Client: What is the target, and how does the starting design sit on it?

The target is a Pseudomonadota sulfide:quinone oxidoreductase, possibly just one domain: MDIRPLDEALSASPQIAPEDLPAIAAQGFRSVISNRPDGEEPGQPSAEDLRQAAEAAGLAFAHVPVVGGAISDQDVADFREALANLPQPVFGFCRTGTRTTTLWALANAGAQTPENLIARAKSAGYDLGALRPRLEGAAS

The starting minibinder is: RFEDVEDLMDPEAYKKLSKLPPQGQRIFVEGFEDYLRRNGISERDARAGMRRFFYELVLPLFN

In silico complex, binder last:
């Protein structure tokens, strides 16, 4: 299990399996959010299977799927709303964790500087430097 | 400009860039000059810097 803290409320991760949910709950997470559309790869666990495993482990679950490289402002708004309704701390994932981290940065634009958001993401292992112009635009 | 990128970028990388969704292409076009400047990459090294920017920063966003 590869947990990458972004802030006190959210951590990012690569794809998980249903078998990981008990350990995620044991780490103190209260919720799981998936940013990965179903059917991206053969053998990918479905969001429904992960939801059932999360709920069986006492975790809240939300599915806010986004397509990498095509994250819209509506996607960011949907992600922000889902996070507002989930008990913290939240465990987020997609294929590699990059989409979750991107959504986090865009959702927090305006509350933190682009420099700080990029630095926090990089500490978690995600280089969002290419998104600086969009983070700057979203802060206004 | 995107046409300036075509002249300066490695042809294989440019072909991949041109096949990305419009948002991905925009991310590259709008960001590469800032990337080069922030990393102190001179115009002499710009081709290598643009290749690194594309493969290491832009493409991973699609994961």
């Amino acid at each position: 299990m590869d947990i990458r803290p972004l802030d006190e409320a959210l951590s990012a991760s690569p794809q998980i399996a249903p078998e990981d949910l008990p350990a995620i709950a044991a780490q103190g997470f209260r919720s799981v959010i998936s940013n990965r559309p179903d059917g991206e790869e053969p053998g990918q666990p479905s969001a429904e299977d992960l939801r059932q495993a999360a709920e069986a482990a006492g975790l809240a679950f939300a599915h806010v799927p986004v397509v990498g490289g095509a994250i819209s402002d509506q996607d960011v708004a949907d992600f922000r709303e889902a996070l507002a309704n989930l008990p913290q701390p939240v465990f987020g994932f997609c294929r590699t964790g990059t989409r979750t981290t991107t959504l986090w940065a865009l959702a927090n634009a305006g509350a933190q500087t682009p420099e700080n958001l990029i630095a926090r993401a990089k500490s978690a292992g995600y280089d969002l430097g290419a998104l600086r112009p969009r983070l700057e635009g979203a802060a206004s | 400009r995107f046409e300036d990128v075509e002249d300066l970028m490695d042809p294989e990388a440019y072909k991949k860039l041109s096949k990305l969704p419009p948002q991905g292409q925009r991310i590259f076009v709008e960001g590469f000059e800032d990337y080069l400047r922030r990393n102190g990459i001179s115009e002499r090294d710009a081709r290598a810097g643009m290749r690194r920017f594309f493969y290491e920063l832009v493409l991973p966003l699609f994961n």

Consultant: The structures and all effects on binding discussed here are computed, not measured. The binder engages mainly through its third and fourth helices. On the third, Q23 lies against target G69 and A70 and hydrogen-bonds to R134 and the backbone of I71. Binder I27 rests on target A130 and L131, while D34 forms a salt bridge with target R132, which binder R38 also touches despite their like charges.

On the fourth helix, F53 meets target A130, and L57 meets D127 and G129. Binder L61 and F62 settle against target L131 and the G68–G69 loop, and the terminal N63 reaches target R95, T96 and R99. This design is our initial reference.

Client: What does N63Q do to the binder?

Consultant: It is predicted to be harmful. N63 hydrogen-bonds to target R95, touches T96 and makes a backbone hydrogen bond with R99. Glutamine carries the same amide one carbon farther out, which may spoil that fit, but this candidate cannot be placed reliably.

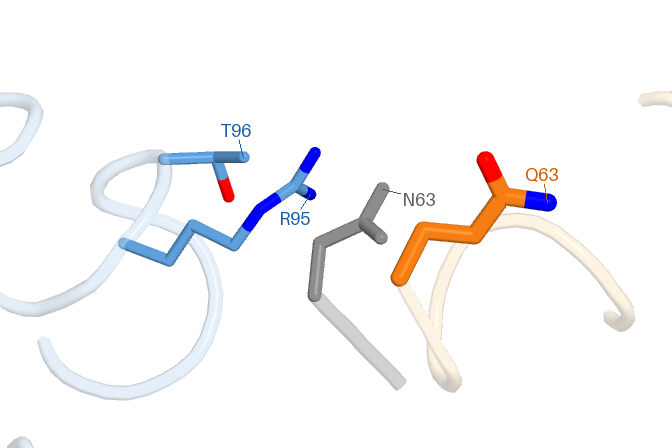
N63Q beside target R95 and T96, with the old side chain gray, the new one orange and target residues blue. In every panel, a dashed line is a polar contact in that particular model; the description keeps to bonds found in a majority of the models.

Client: And G31L, on the third helix?

Consultant: Predicted binding is weaker. G31 only grazes target P133. The leucine candidate's position is uncertain, so crowding by the added side chain is just a plausible reading.

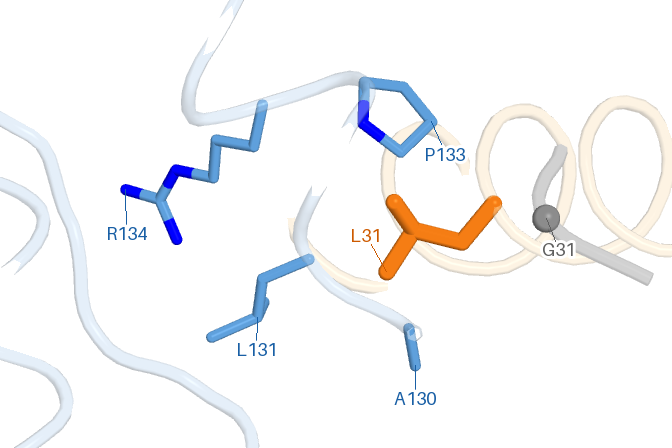
G31L with target A130, L131, P133 and R134.

Client: How does P60Q fare?

Consultant: It is a predicted loss. P60, on the fourth helix, scarcely reaches target T98, and no dependable pose emerges with glutamine. So faint a contact does little to explain the result.

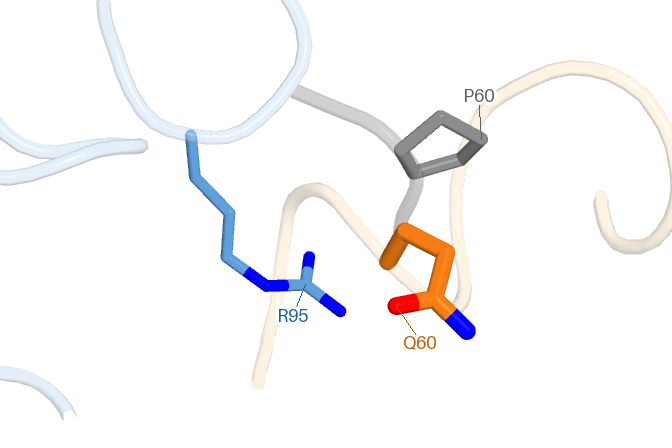
P60Q with target R95.

Client: What about L61E together with F62N?

Consultant: The pair is predicted to be deleterious. L61 leans on target L131 and shares a backbone hydrogen bond with G69, while F62 covers G68 and G69. Polar replacements probably suit these nonpolar contacts poorly, though the pose is unresolved and neither change can be blamed alone.

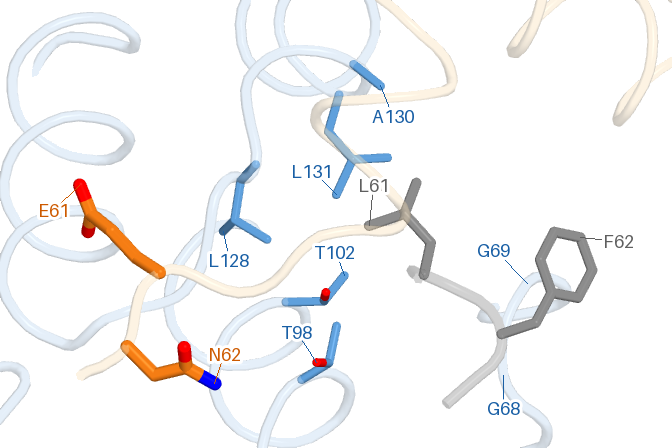
L61E and F62N with target G68, G69, T98, T102 and L131.

Client: What happens with P60H?

Consultant: This candidate is a poorer predicted binder, with no trustworthy placement. Since glutamine and histidine both fall short, proline may matter more for shaping the end of the helix than for brushing target T98.

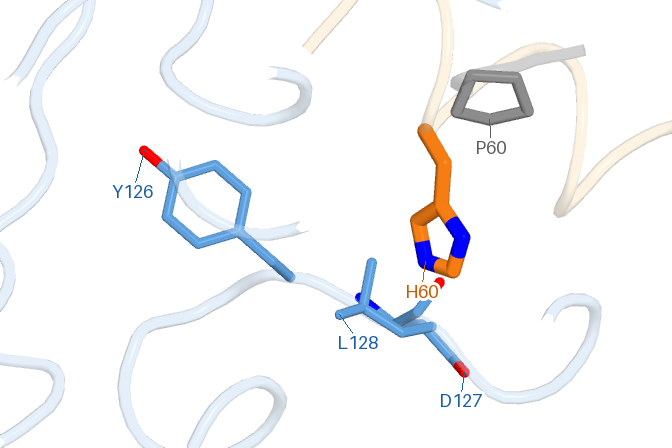
P60H with target Y126, D127 and L128.

Client: And F53Y?

Consultant: Predicted binding weakens. F53 rests on target A130, whose methyl group offers tyrosine's hydroxyl no partner. That could be the cost, but the new contacts are uncertain.

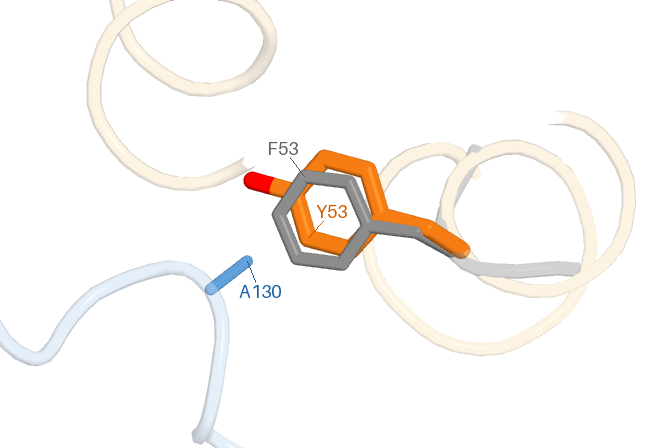
F53Y with target A130.

Client: What comes of L61A?

Consultant: The change is predicted to be harmful, and the pose is in doubt. Alanine could in principle keep the backbone bond to target G69, but has much less surface to offer L131. That suggests leucine's nonpolar bulk matters.

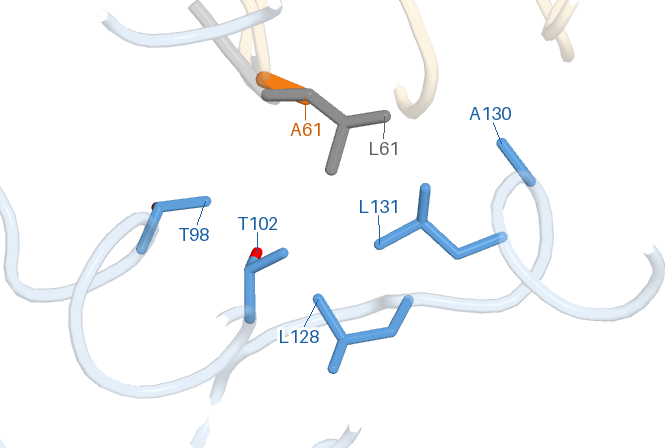
L61A with target T98, T102, L128, A130 and L131.

Client: How about I27W?

Consultant: It brings a large predicted gain and becomes the reference. Where isoleucine lies on target A130 and L131, tryptophan reaches S72, D73 and R134. Its broad ring probably bridges these two stretches of the target, and aromatic faces pair well with arginine.

Other contacts shift too. Binder D34 now rests on target P133, and R38 gains a salt bridge with target E136. Binder Q23 gives up its A70 contact and its hydrogen bonds to I71 and R134, so those appear dispensable here.

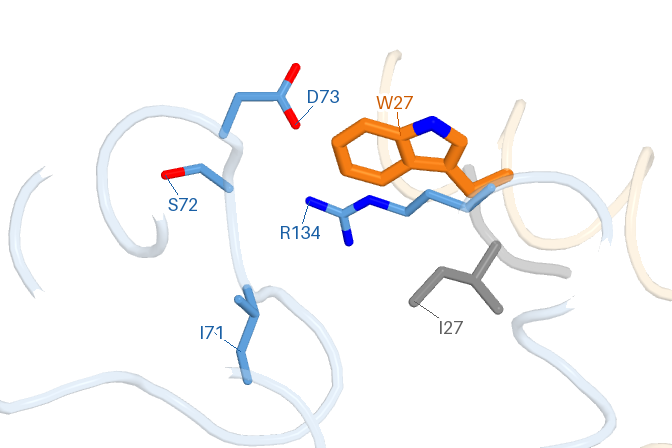
I27W with target I71, S72, D73 and R134.

Client: With W27 in place, what do F53M and N63K do?

Consultant: Predicted binding is much weaker. The candidate loses the ring on target A130 and the amide that bonds to R95. Lysine also brings positive charge toward target R95 and R99, which may repel it. With no reliable pose, the two effects cannot be separated.

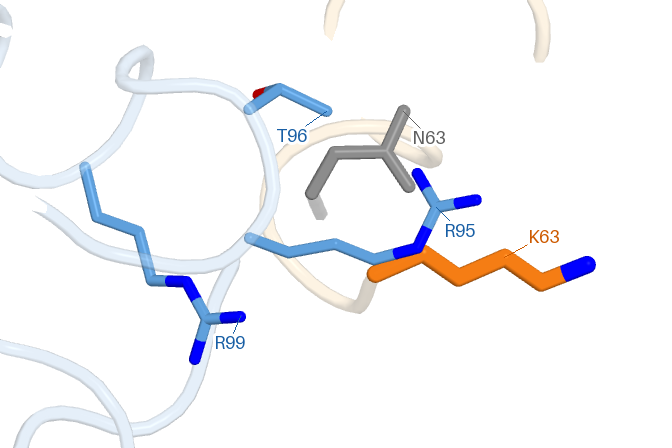
N63K with target R95, T96 and R99.

Client: And D34E with R38K?

Consultant: Together they give a large predicted loss. In the reference, D34 touches target P133, while R38 lies along R132 and pairs with E136. Both charges are preserved, so side-chain length or shape probably matters, although the candidate's placement is unclear.

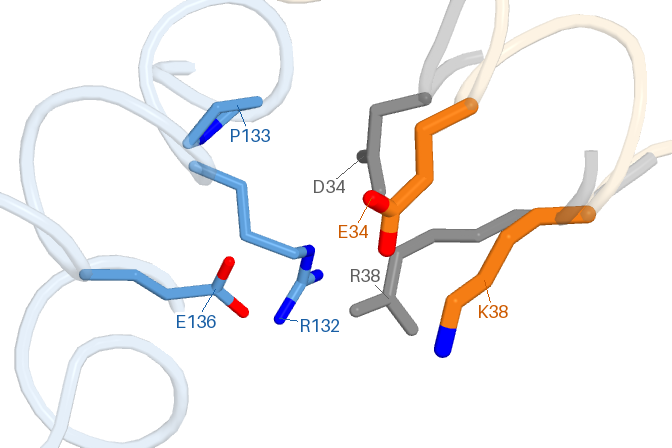
D34E and R38K with target R132, P133 and E136.

Client: What about L20V and D34L?

Consultant: This is a far poorer predicted binder. L20, in a binder loop, rests on target A70, whereas the shorter valine just skims G69. Leucine at 34 meets target R132 instead of P133. Binder W27 also loses S72 and D73, and R38 loses its bridge to E136. Either change might cause this wider slippage.

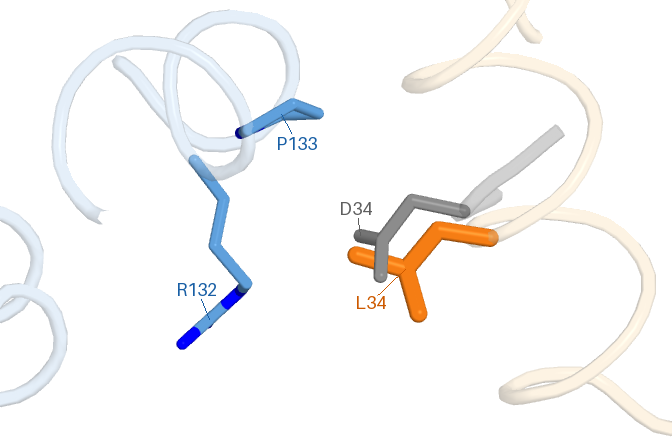
D34L with target R132 and P133.

Client: How do E6A and L57H turn out?

Consultant: They are predicted to be beneficial, and both join W27 in the new reference. Position 6, on the first helix, has no lasting target contact with either residue. L57 by now only brushes target D127 and A130, while histidine hydrogen-bonds to D127. A donor facing that carboxylate is the likelier explanation, but neither change is tested alone.

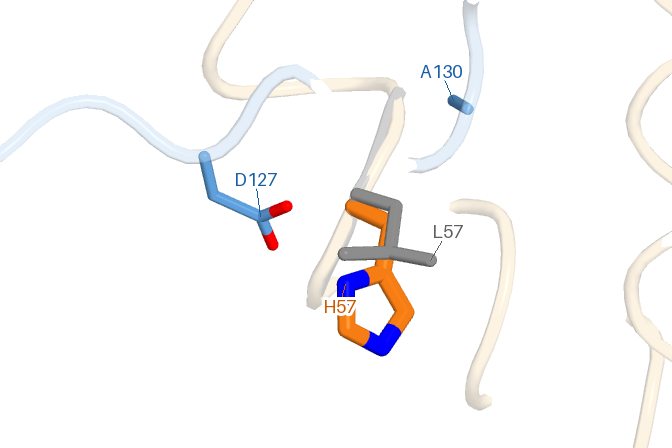
L57H with target D127 and A130.

Client: And A46L?

Consultant: It is predicted to be neutral, so the reference keeps A46. Neither alanine nor leucine at this fourth-helix position makes steady contact with the target, which fits the result.

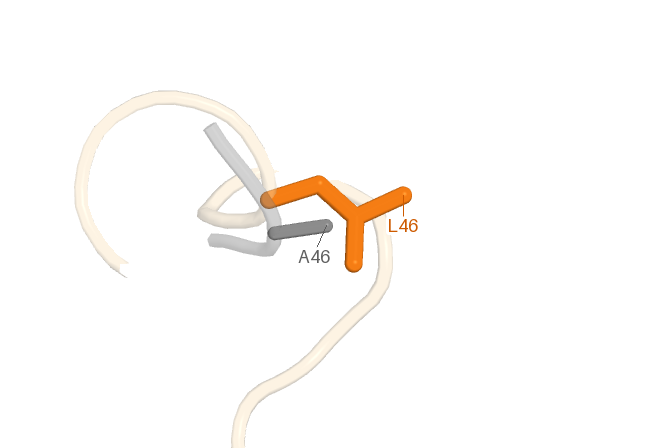
A46L, with no target residue close enough to be drawn.

Client: What is the effect of L20D with W27F?

Consultant: The combination is predicted to be very harmful. Aspartate keeps only a glancing contact with target A70, where leucine sits firmly. Phenylalanine retains target R134 but lacks tryptophan's contact with D73. The charged residue and the smaller ring could each contribute.

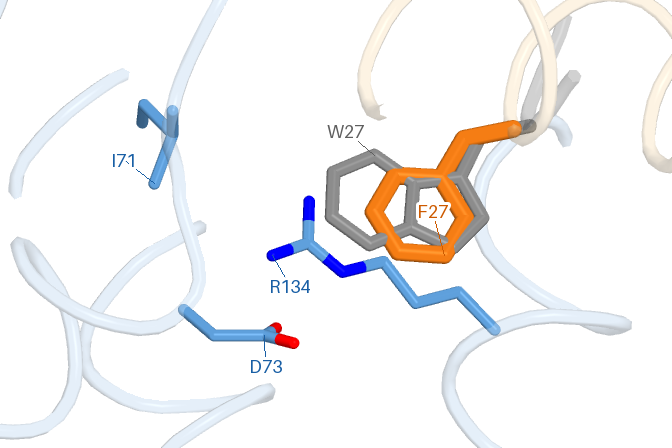
W27F with target I71, D73 and R134.

Client: What does D34E do by itself?

Consultant: Predicted binding falls sharply. Glutamate leaves target P133 and forms a salt bridge with R132, but also approaches the like-charged E136, and binder W27 loses D73. The leucine candidate shows a similar move toward R132 and loss of D73, so aspartate's compact, polar side chain may let the helix seat properly. An added salt bridge need not improve the whole interface.

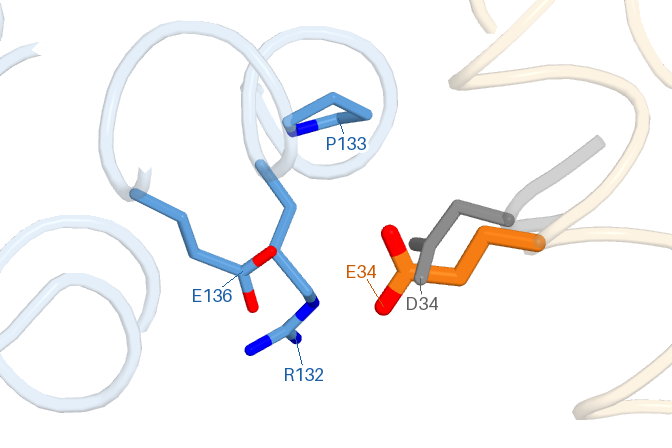
D34E with target R132, P133 and E136.

Client: And N63I?

Consultant: It is a predicted loss. Isoleucine still touches target T96, but the hydrogen bonds to R95 and R99 disappear. Taken with the glutamine result, this suggests the site suits a short polar side chain.

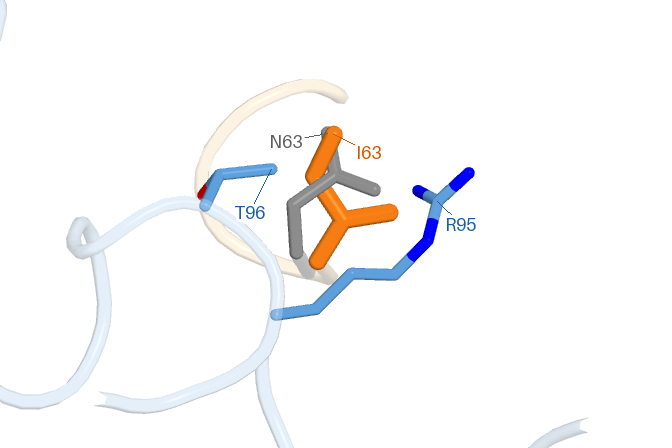
N63I with target R95 and T96.

Client: Which design comes out best overall?

Consultant: The reference carrying E6A, I27W and L57H. Its predicted binding is far stronger than the starting design's, and its interface is modelled with confidence.

Its sequence is: RFEDVADLMDPEAYKKLSKLPPQGQRWFVEGFEDYLRRNGISERDARAGMRRFFYEHVLPLFN

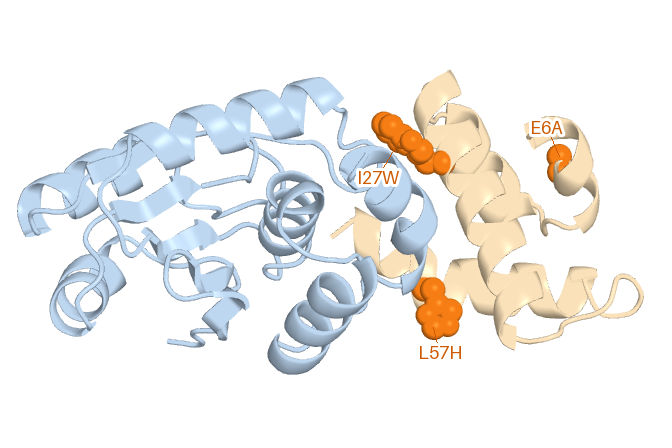
The final complex, with the target pale blue, the binder pale orange and side chains that differ from the start as orange spheres.

Client: So what does this target want from a binder?

Consultant: The predictions favor tryptophan at binder position 27, spanning target D73 and R134, and a short aspartate at 34, which lies against target P133 along with binder E30. They also favor a hydrogen-bond donor at 57 facing target D127, though that evidence comes from a paired change, and asparagine at 63 beside target R95, T96 and R99.

Nonpolar contacts fill out the modelled interface: L20 on target A70, F53 on A130, L61 on L131 and F62 over G68 and G69. Binder R38 lies along target R132. Support for keeping L20, R38 and F62 comes only from combined changes.

The predictions argue against bulk at 31, a longer side chain at 34, a hydroxyl on the ring at 53, replacing P60, trimming L61 or making the 61–62 pair polar, and a longer or nonpolar residue at 63. Added bulk at 46, which does not engage the target, brings no predicted benefit.